Substitutions in a nanobody modelled against a MerR family transcriptional regulator

The target is a MerR family transcriptional regulator from Actinomycetes, possibly a single domain of it, with the sequence: MRTSELAALAGVTIRTLRHYHQIGLIEEPGRSPNDYREYDVRHLARLLRIIRLTELGVPLAELPEVLDDPDAAADLLDRLDEEAAAGIRRLTSRRAVIAVLRQHGAMQDLPGCSGASSRPVPAPPMIPAPPMAGPGG

The starting binder is a nanobody, numbered sequentially along its chain rather than by an antibody scheme: QVQLQESGGGLVQAGGSLRLSCAASGSISSINVYGWYRQAPGKEREFVAAITSGGRTTYADSVKGRFTISRDNAKNTVYLQMNSLKPEDTAVYYCAVVQEGIDLKLYWGQGTQVTVSS

This is the structural model for those sequences.
Amino acid sequence: MRTSELAALAGVTIRTLRHYHQIGLIEEPGRSPNDYREYDVRHLARLLRIIRLTELGVPLAELPEVLDDPDAAADLLDRLDEEAAAGIRRLTSRRAVIAVLRQHGAMQDLPGCSGASSRPVPAPPMIPAPPMAGPGG
Amino acid sequence: QVQLQESGGGLVQAGGSLRLSCAASGSISSINVYGWYRQAPGKEREFVAAITSGGRTTYADSVKGRFTISRDNAKNTVYLQMNSLKPEDTAVYYCAVVQEGIDLKLYWGQGTQVTVSS
Repeated sequence: MRTSELAALAGVTIRTLRHYHQIGLIEEPGRSPNDYREYDVRHLARLLRIIRLTELGVPLAELPEVLDDPDAAADLLDRLDEEAAAGIRRLTSRRAVIAVLRQHGAMQDLPGCSGASSRPVPAPPMIPAPPMAGPGG
Repeated sequence: QVQLQESGGGLVQAGGSLRLSCAASGSISSINVYGWYRQAPGKEREFVAAITSGGRTTYADSVKGRFTISRDNAKNTVYLQMNSLKPEDTAVYYCAVVQEGIDLKLYWGQGTQVTVSS
């Protein structure tokens, strides 16, 4: 398959694929009689591995060490999973705090403000969210 | 471990149609990419078609518009619908599967013969 076909199949730009060649993440393919690059399933498998790891947040600089070493790859995945689990725990705790605030009439006791001195603290505005300006993001 | 079994090959006259199937079995978690390759006698194995988990497809120029790759995730099966067959399509057709995971493992089928007579 040609460069454009491989890039389209993997869902990357031709520029991204050329960059991966330039930094040595992907082997140079064979050439057709017309001197075009001819990629095969091995190049596709390598490219999909690169894309999967970058989607998981792996920087390109780390990829050479993990792409060909299953033990290094396993260690990396374990680290990424623990980071994700920690994030889940933080978001779960955040939801629990929100639930408590809902039960106590929300916004009555803002952080650090409940013991404020004689000056009244304005309640947060109870304004409906403004209409979305343009396409939501 | 994944085992691949192709089926649907055979003898067909030029202009005819065949549908190839490749069923994946064994320790299958998620299949990332299915591919079809073919090898004619005395030639190197060549790319025919591929389909990703997201449903993106690509085809070799020699088969575009005649061949259609599709997948059935519930059956872990990939199909190659081959229409308007030509004698130059005569080859052993191989299924290739890249399994999802950190070790993107590549599996090959045993092949199925397709013979197109003029």

All structures and binding outcomes described here are computed, and none is measured.

The first variant combines p.Thr52Tyr and p.Thr57Tyr in CDR2 and is predicted to bind more weakly than the starting design. Binder Thr52 originally rests against Leu9 in a target helix, which Thr57 only grazes. With the tyrosines, the complex has no reliable placement. The rings may be too bulky here, but their separate effects are unknown, and the starting design remains the running best.

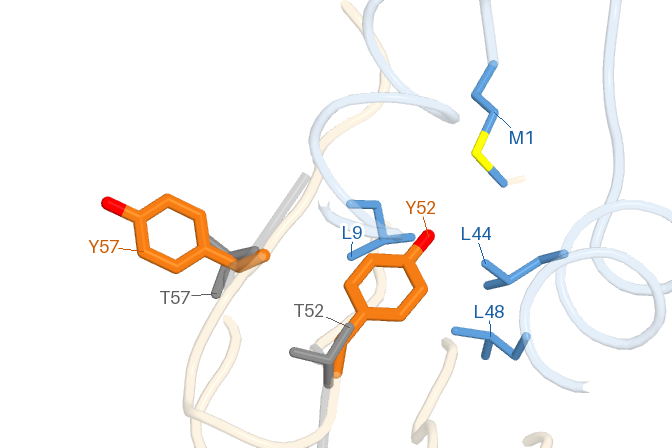
The p.Thr52Tyr and p.Thr57Tyr sites near target Leu9, Leu44 and Leu48, with old side chains in gray, new ones in orange and target residues in blue. Each close-up shows one of several predicted models, with close polar atoms joined by dashes; the discussion ignores those that don't recur across predictions.

With p.Arg56Ile, also in CDR2, computed binding goes down. The arginine makes only glancing contact with target Ala8, Leu9 and Gly11, and the isoleucine variant cannot be positioned with confidence. Such light contacts do not explain the loss, although a stiff, β-branched side chain may fit this part of the loop poorly.

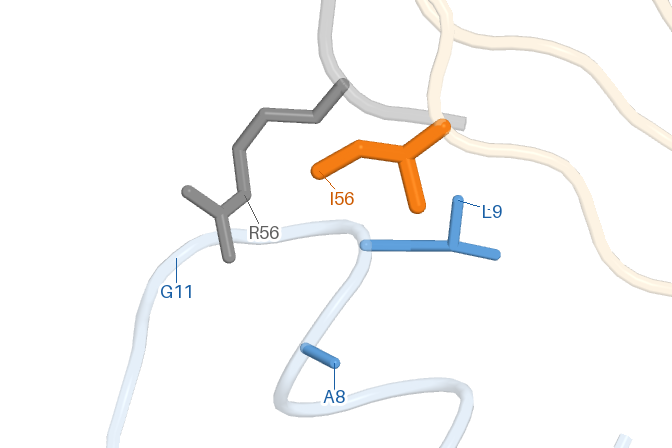
The p.Arg56Ile site beside target Ala8, Leu9 and Gly11.

The CDR3 substitution p.Glu100Met makes the modelled interaction weaker. Binder Glu100 forms a salt bridge with Arg52 on a target helix, whereas the methionine variant has no dependable binding geometry. Methionine has similar reach but no charge, which suggests that the charge pairing helps to hold CDR3 in place.

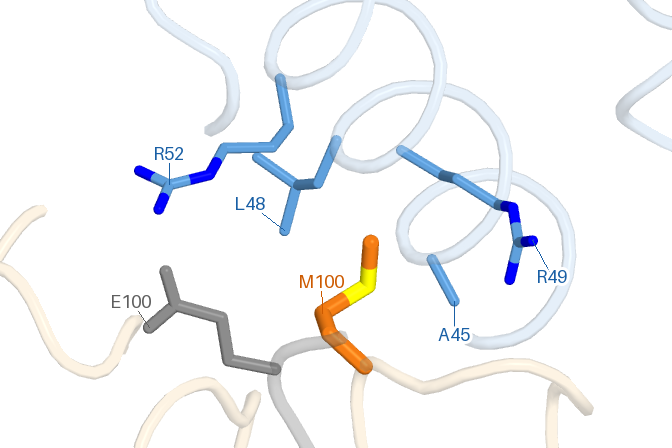
The p.Glu100Met site with target Ala45, Leu48, Arg49 and Arg52.

For p.Arg56Met, computed binding is about unchanged. Methionine lies against target Leu9, which arginine only brushes, and binder Thr58 gains contact with target Met1. A flexible, unbranched side chain seems to be tolerated, but the added contact brings no evident benefit, and the starting design is retained.

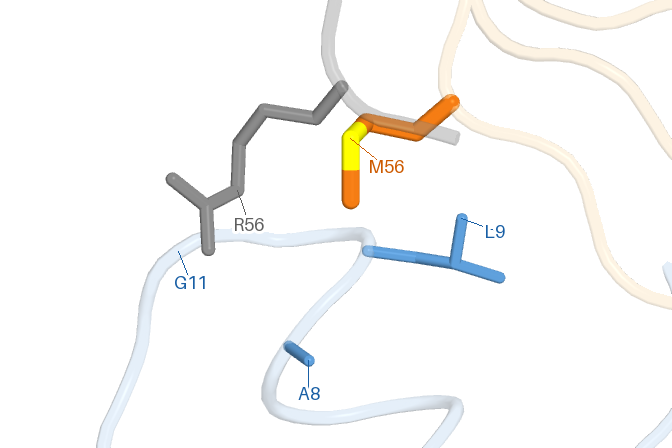
The p.Arg56Met site beside target Ala8, Leu9 and Gly11.

A variant carrying p.Arg56His in CDR2 and p.Ala96Ser at the base of CDR3 is predicted to bind more weakly. Both original residues are marginal to the interface, with Arg56 near target Ala8, Leu9 and Gly11 and Ala96 near target Val41. The variant's placement is uncertain, and the contacts do not show whether the ring or the added hydroxyl is responsible.

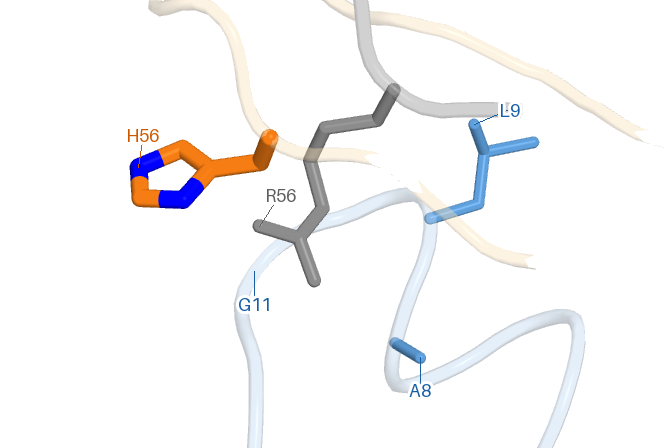
The p.Arg56His site beside target Ala8, Leu9 and Gly11.

With p.Leu106Ile in CDR3, the modelled interaction gets stronger. Leucine only skims target Val41 and Arg42, while isoleucine sits firmly against both. Moving the branch closer to the backbone probably improves the fit to this helix without changing hydrophobicity. The variant becomes the running best.

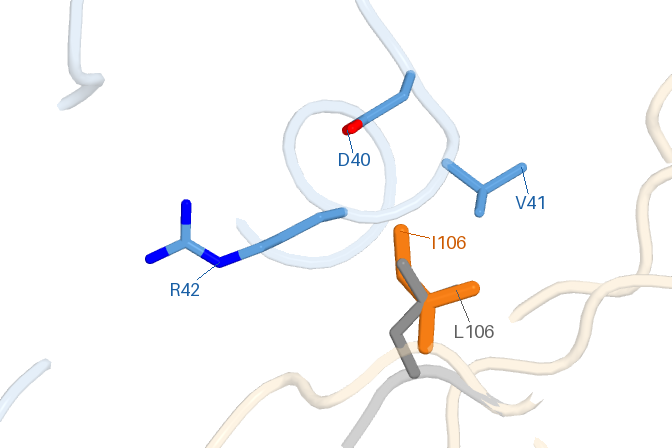
The p.Leu106Ile site with target Asp40, Val41 and Arg42.

On this background, p.Thr52Phe sends computed binding sharply down. In the running best, binder Thr52 nestles against a hydrophobic patch formed by target Leu9, Leu44 and Leu48. Phenylalanine would suit that chemistry, yet it yields no trustworthy complex. As with the earlier tyrosine, the space probably cannot hold an aromatic ring.

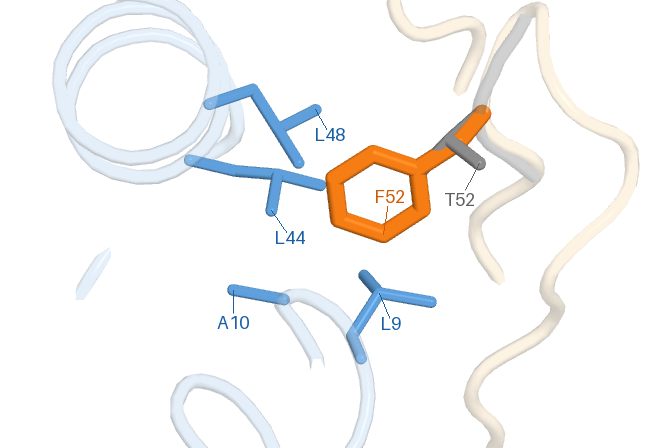
The p.Thr52Phe site with target Leu9, Ala10, Leu44 and Leu48.

Together, p.Thr58Tyr in CDR2 and p.Glu100Gly in CDR3 give a variant predicted to bind much more weakly. Binder Thr58 ordinarily leans on target Leu9 and Glu100 pairs with target Arg52, but the variant settles into no clear arrangement. Losing the acid is already unfavorable in p.Glu100Met. The tyrosine may also crowd the Leu9 helix, though its share cannot be separated.

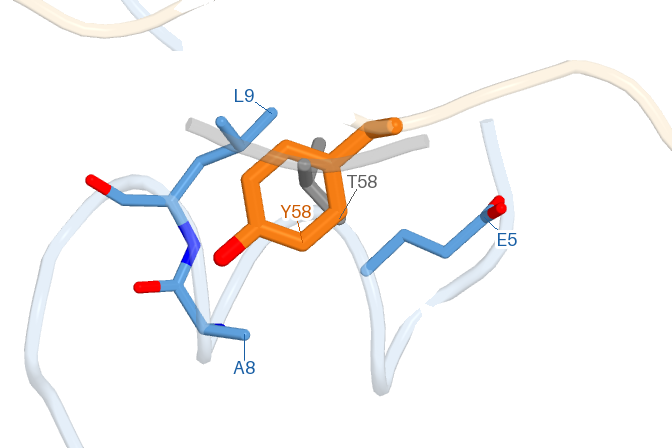
The p.Thr58Tyr site with target Glu5, Ala8 and Leu9.

The modelled interaction gets much weaker with p.Thr52Ser. Serine keeps the hydroxyl but lacks the methyl group of the threonine that meets target Leu9, Leu44 and Leu48, and the binder can no longer be placed reliably. Since both a smaller and a larger side chain fare badly, this position appears to need a close fit with some nonpolar surface.

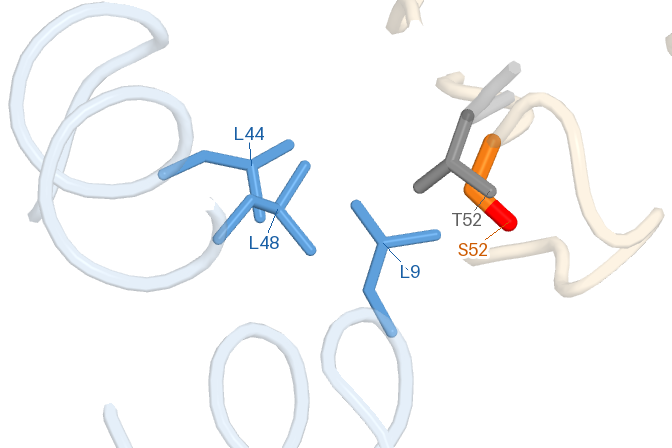
The p.Thr52Ser site with target Leu9, Leu44 and Leu48.

The CDR3 substitution p.Gly101Thr leaves computed binding essentially level. Glycine and threonine both donate or accept a backbone hydrogen bond with target Arg49. A main-chain contact can survive a change of side chain, which plausibly explains the tolerance. The running best keeps its glycine.

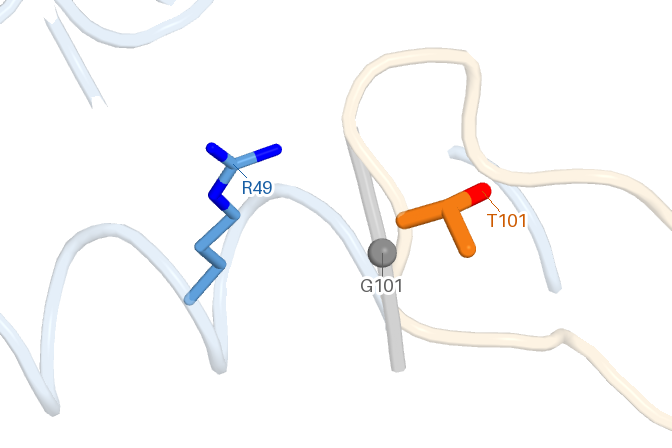
The p.Gly101Thr site beside target Arg49.

When p.Thr52Asn is paired with p.Ile102Gln in CDR3, computed binding goes down. Binder Thr52 contacts the target's leucine patch, and Ile102 lies against target Pro70 and Ala73. The variant's geometry is unresolved. Each substitution brings a polar amide to a nonpolar surface, so either or both could account for the loss.

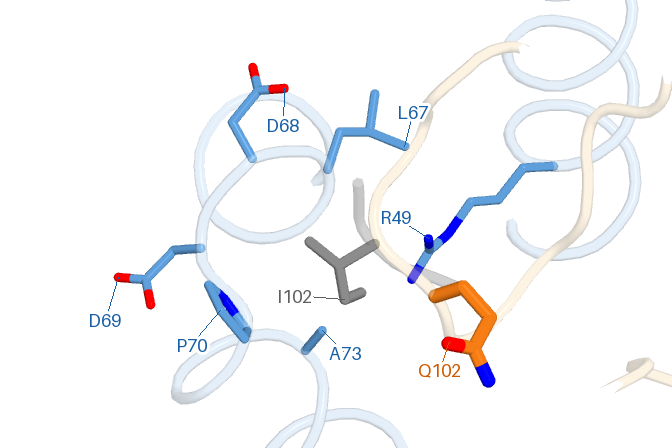
The p.Ile102Gln site with target Arg49, Pro70 and Ala73.

The combination of p.Thr52Asp and p.Gly101Ser is predicted to bind far more weakly. Neither the contact of binder Thr52 with the target leucines nor the backbone bond from Gly101 to target Arg49 can be followed, because no credible complex emerges. Aspartate is the likelier cause: burying a charge among leucines is costly, and position 101 already tolerates threonine.

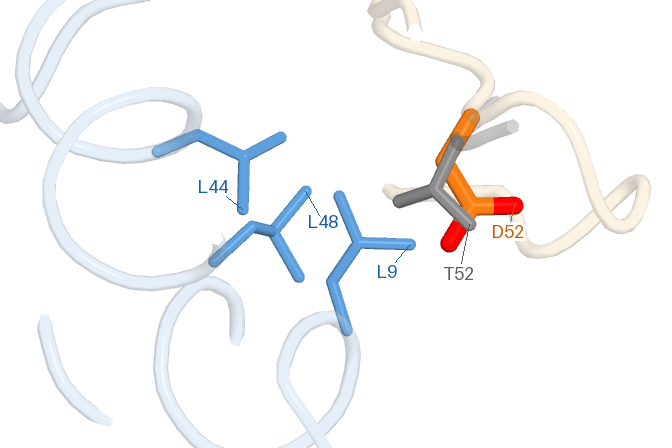
The p.Thr52Asp site with target Leu9, Leu44 and Leu48.

With p.Ile102Pro and p.Asp103Ser in CDR3, the modelled interaction gets weaker. Proline makes a backbone hydrogen bond to target Arg49 but gives up the contact of isoleucine with target Pro70 and Ala73. Neither residue at binder position 103 engages the target steadily, and binder Thr52 loses touch with target Leu48. Reduced nonpolar contact is a plausible cause, though the two substitutions are not tested apart.

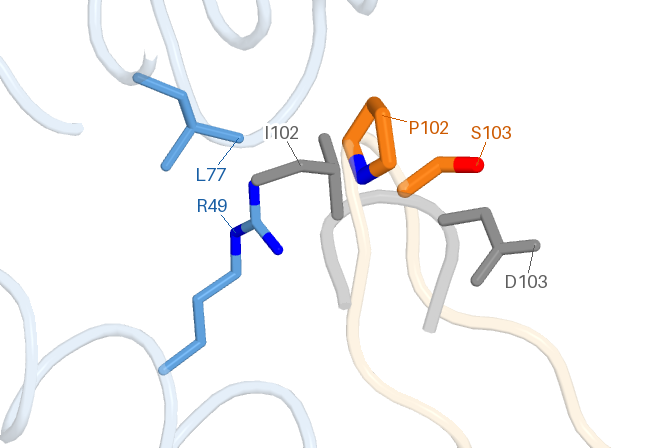
The p.Ile102Pro and p.Asp103Ser sites with target Arg49 and Leu77.

The CDR2 substitution p.Thr58Gly is predicted to bind much more tightly. Threonine presses against target Leu9, whereas glycine scarcely reaches it, and binder Arg56 now rests against target Gly11. Less contact at position 58 does not itself explain the gain. Removing the side chain may relieve crowding or let the loop settle more comfortably along the helix. This variant is the new running best.

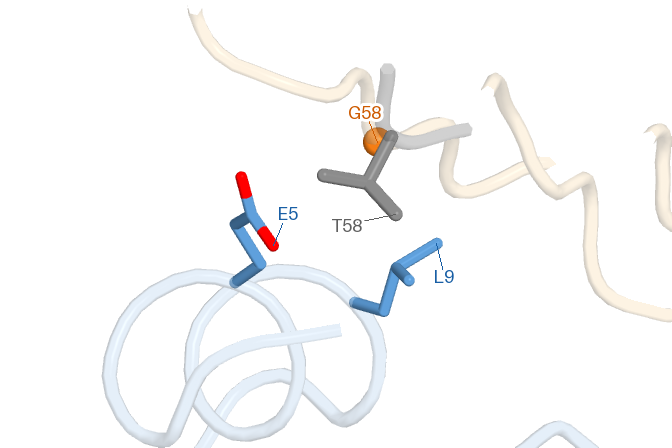
The p.Thr58Gly site with target Glu5 and Leu9.

Computed binding goes up with p.Asp103Gly and p.Ile106Glu in CDR3. Binder Gly103 lightly touches target Arg49, where aspartate has no stable partner. Glu106 gives up the isoleucine's contact with target Val41 but still lies along target Arg42 and adds a salt bridge to it. In the binder framework, Tyr37 and Phe47 gain contact with target Asp40, Tyr37 also through a hydrogen bond, and Asp61 is no longer close to the like charge of target Glu5. Binder Arg56 and Val98 lose their contacts with target Gly11 and Val41, respectively. The new charge pair is an attractive explanation, but neither substitution is isolated, and both are carried forward.

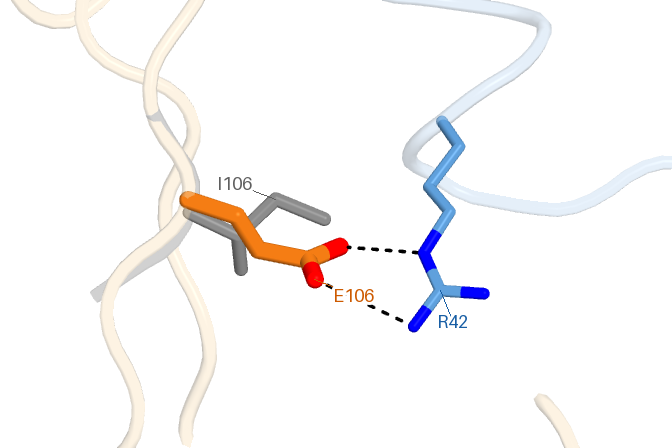
The p.Ile106Glu site beside target Arg42.

Adding p.Gly58Phe and p.Gly103Glu makes the modelled interaction much weaker. Phenylalanine spreads over target Met1, Glu5 and Leu9, far beyond the faint contact of glycine, while Glu103 only skirts target Arg49 and Pro70. The hydrogen bond from binder Tyr37 to target Asp40 disappears, as does the contact of binder Phe47 with target Met1. Binder Asp61 leaves target Arg2 and again approaches target Glu5. The ring may wedge the framework out of position, consistent with the other variants at position 58, although a contribution from Glu103 cannot be excluded.

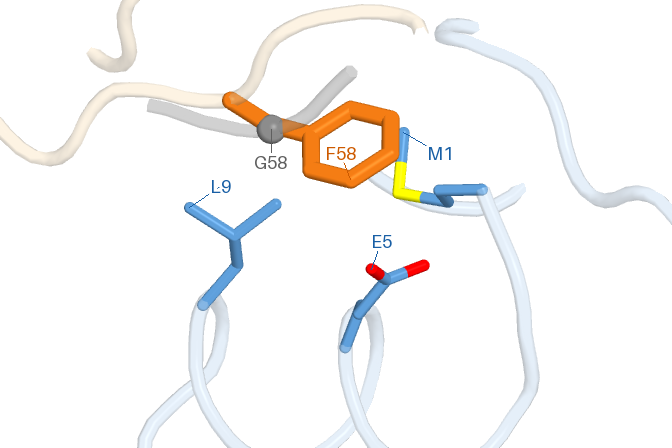
The p.Gly58Phe site with target Met1, Glu5 and Leu9.

The CDR2 pair p.Arg56Ser and p.Thr57Ala is predicted to bind more tightly. In the running best, binder Arg56 hydrogen-bonds to the backbone of target Ala8 and lies against target Leu9, whereas serine retains only a slight contact with Leu9. Alanine, like threonine, just reaches target Glu5 and Leu9. These contacts do not account for the improvement, though a slimmer loop may sit more easily against the helix. Both substitutions are kept.

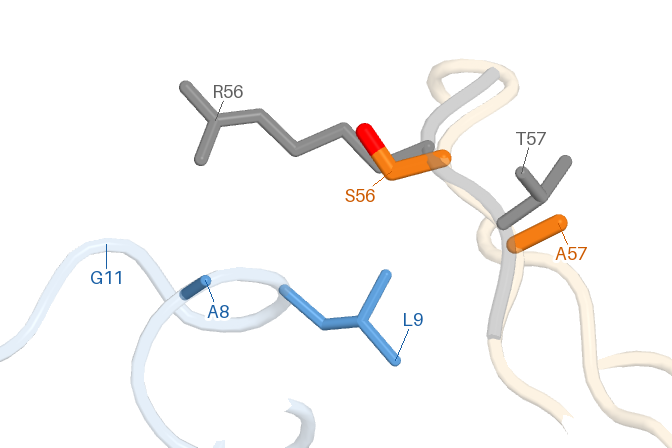
The p.Arg56Ser and p.Thr57Ala sites with target Ala8, Leu9 and Gly11.

This last variant is the best overall. It differs from the start by p.Arg56Ser, p.Thr57Ala, p.Thr58Gly, p.Asp103Gly and p.Ile106Glu (leucine in the starting design), has a confidently modelled interface and is predicted to bind much more tightly than the starting nanobody. Its sequence is: QVQLQESGGGLVQAGGSLRLSCAASGSISSINVYGWYRQAPGKEREFVAAITSGGSAGYADSVKGRFTISRDNAKNTVYLQMNSLKPEDTAVYYCAVVQEGIGLKEYWGQGTQVTVSS

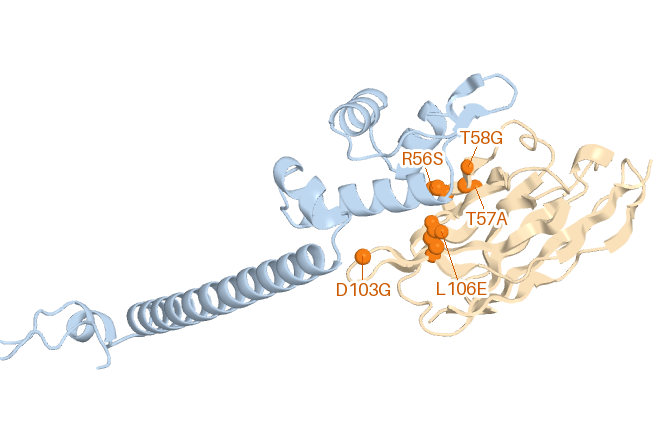
The whole final complex, with the target in pale blue, the binder in pale orange and side chains that differ from the start as orange spheres.

The predictions favor a binder that covers the nonpolar face of the target helix running from Val41 to Arg52 and meets its arginines with acidic side chains. In the final model, binder Val33, Tyr37 and Phe47 surround target Val41, while binder Val98 and Leu104 cover target Ala45. Binder Glu100 pairs with target Arg49 and Arg52, and Glu106 with target Arg42. The backbone at binder positions 101 and 102 also holds target Arg49, and the nonpolar Ile102 reaches target Ala73 and Ala74. In the framework, Tyr37 hydrogen-bonds to target Asp40, while Asp61 and Lys64 pair with target Arg2 and Glu5, respectively, though these positions are never varied.

In CDR2, the predictions favor threonine at position 52, against target Leu44, and small residues at positions 56 to 58 beside the Leu9 helix, most clearly glycine at 58. They disfavor removing the acid at position 100 and every replacement tried at position 52, whether larger, smaller or more polar. Variants with aromatic rings at positions 57 or 58, or without isoleucine at 102, also fare poorly, although always alongside another substitution. Along the Leu9 helix, extra bulk is best avoided even when it adds contact.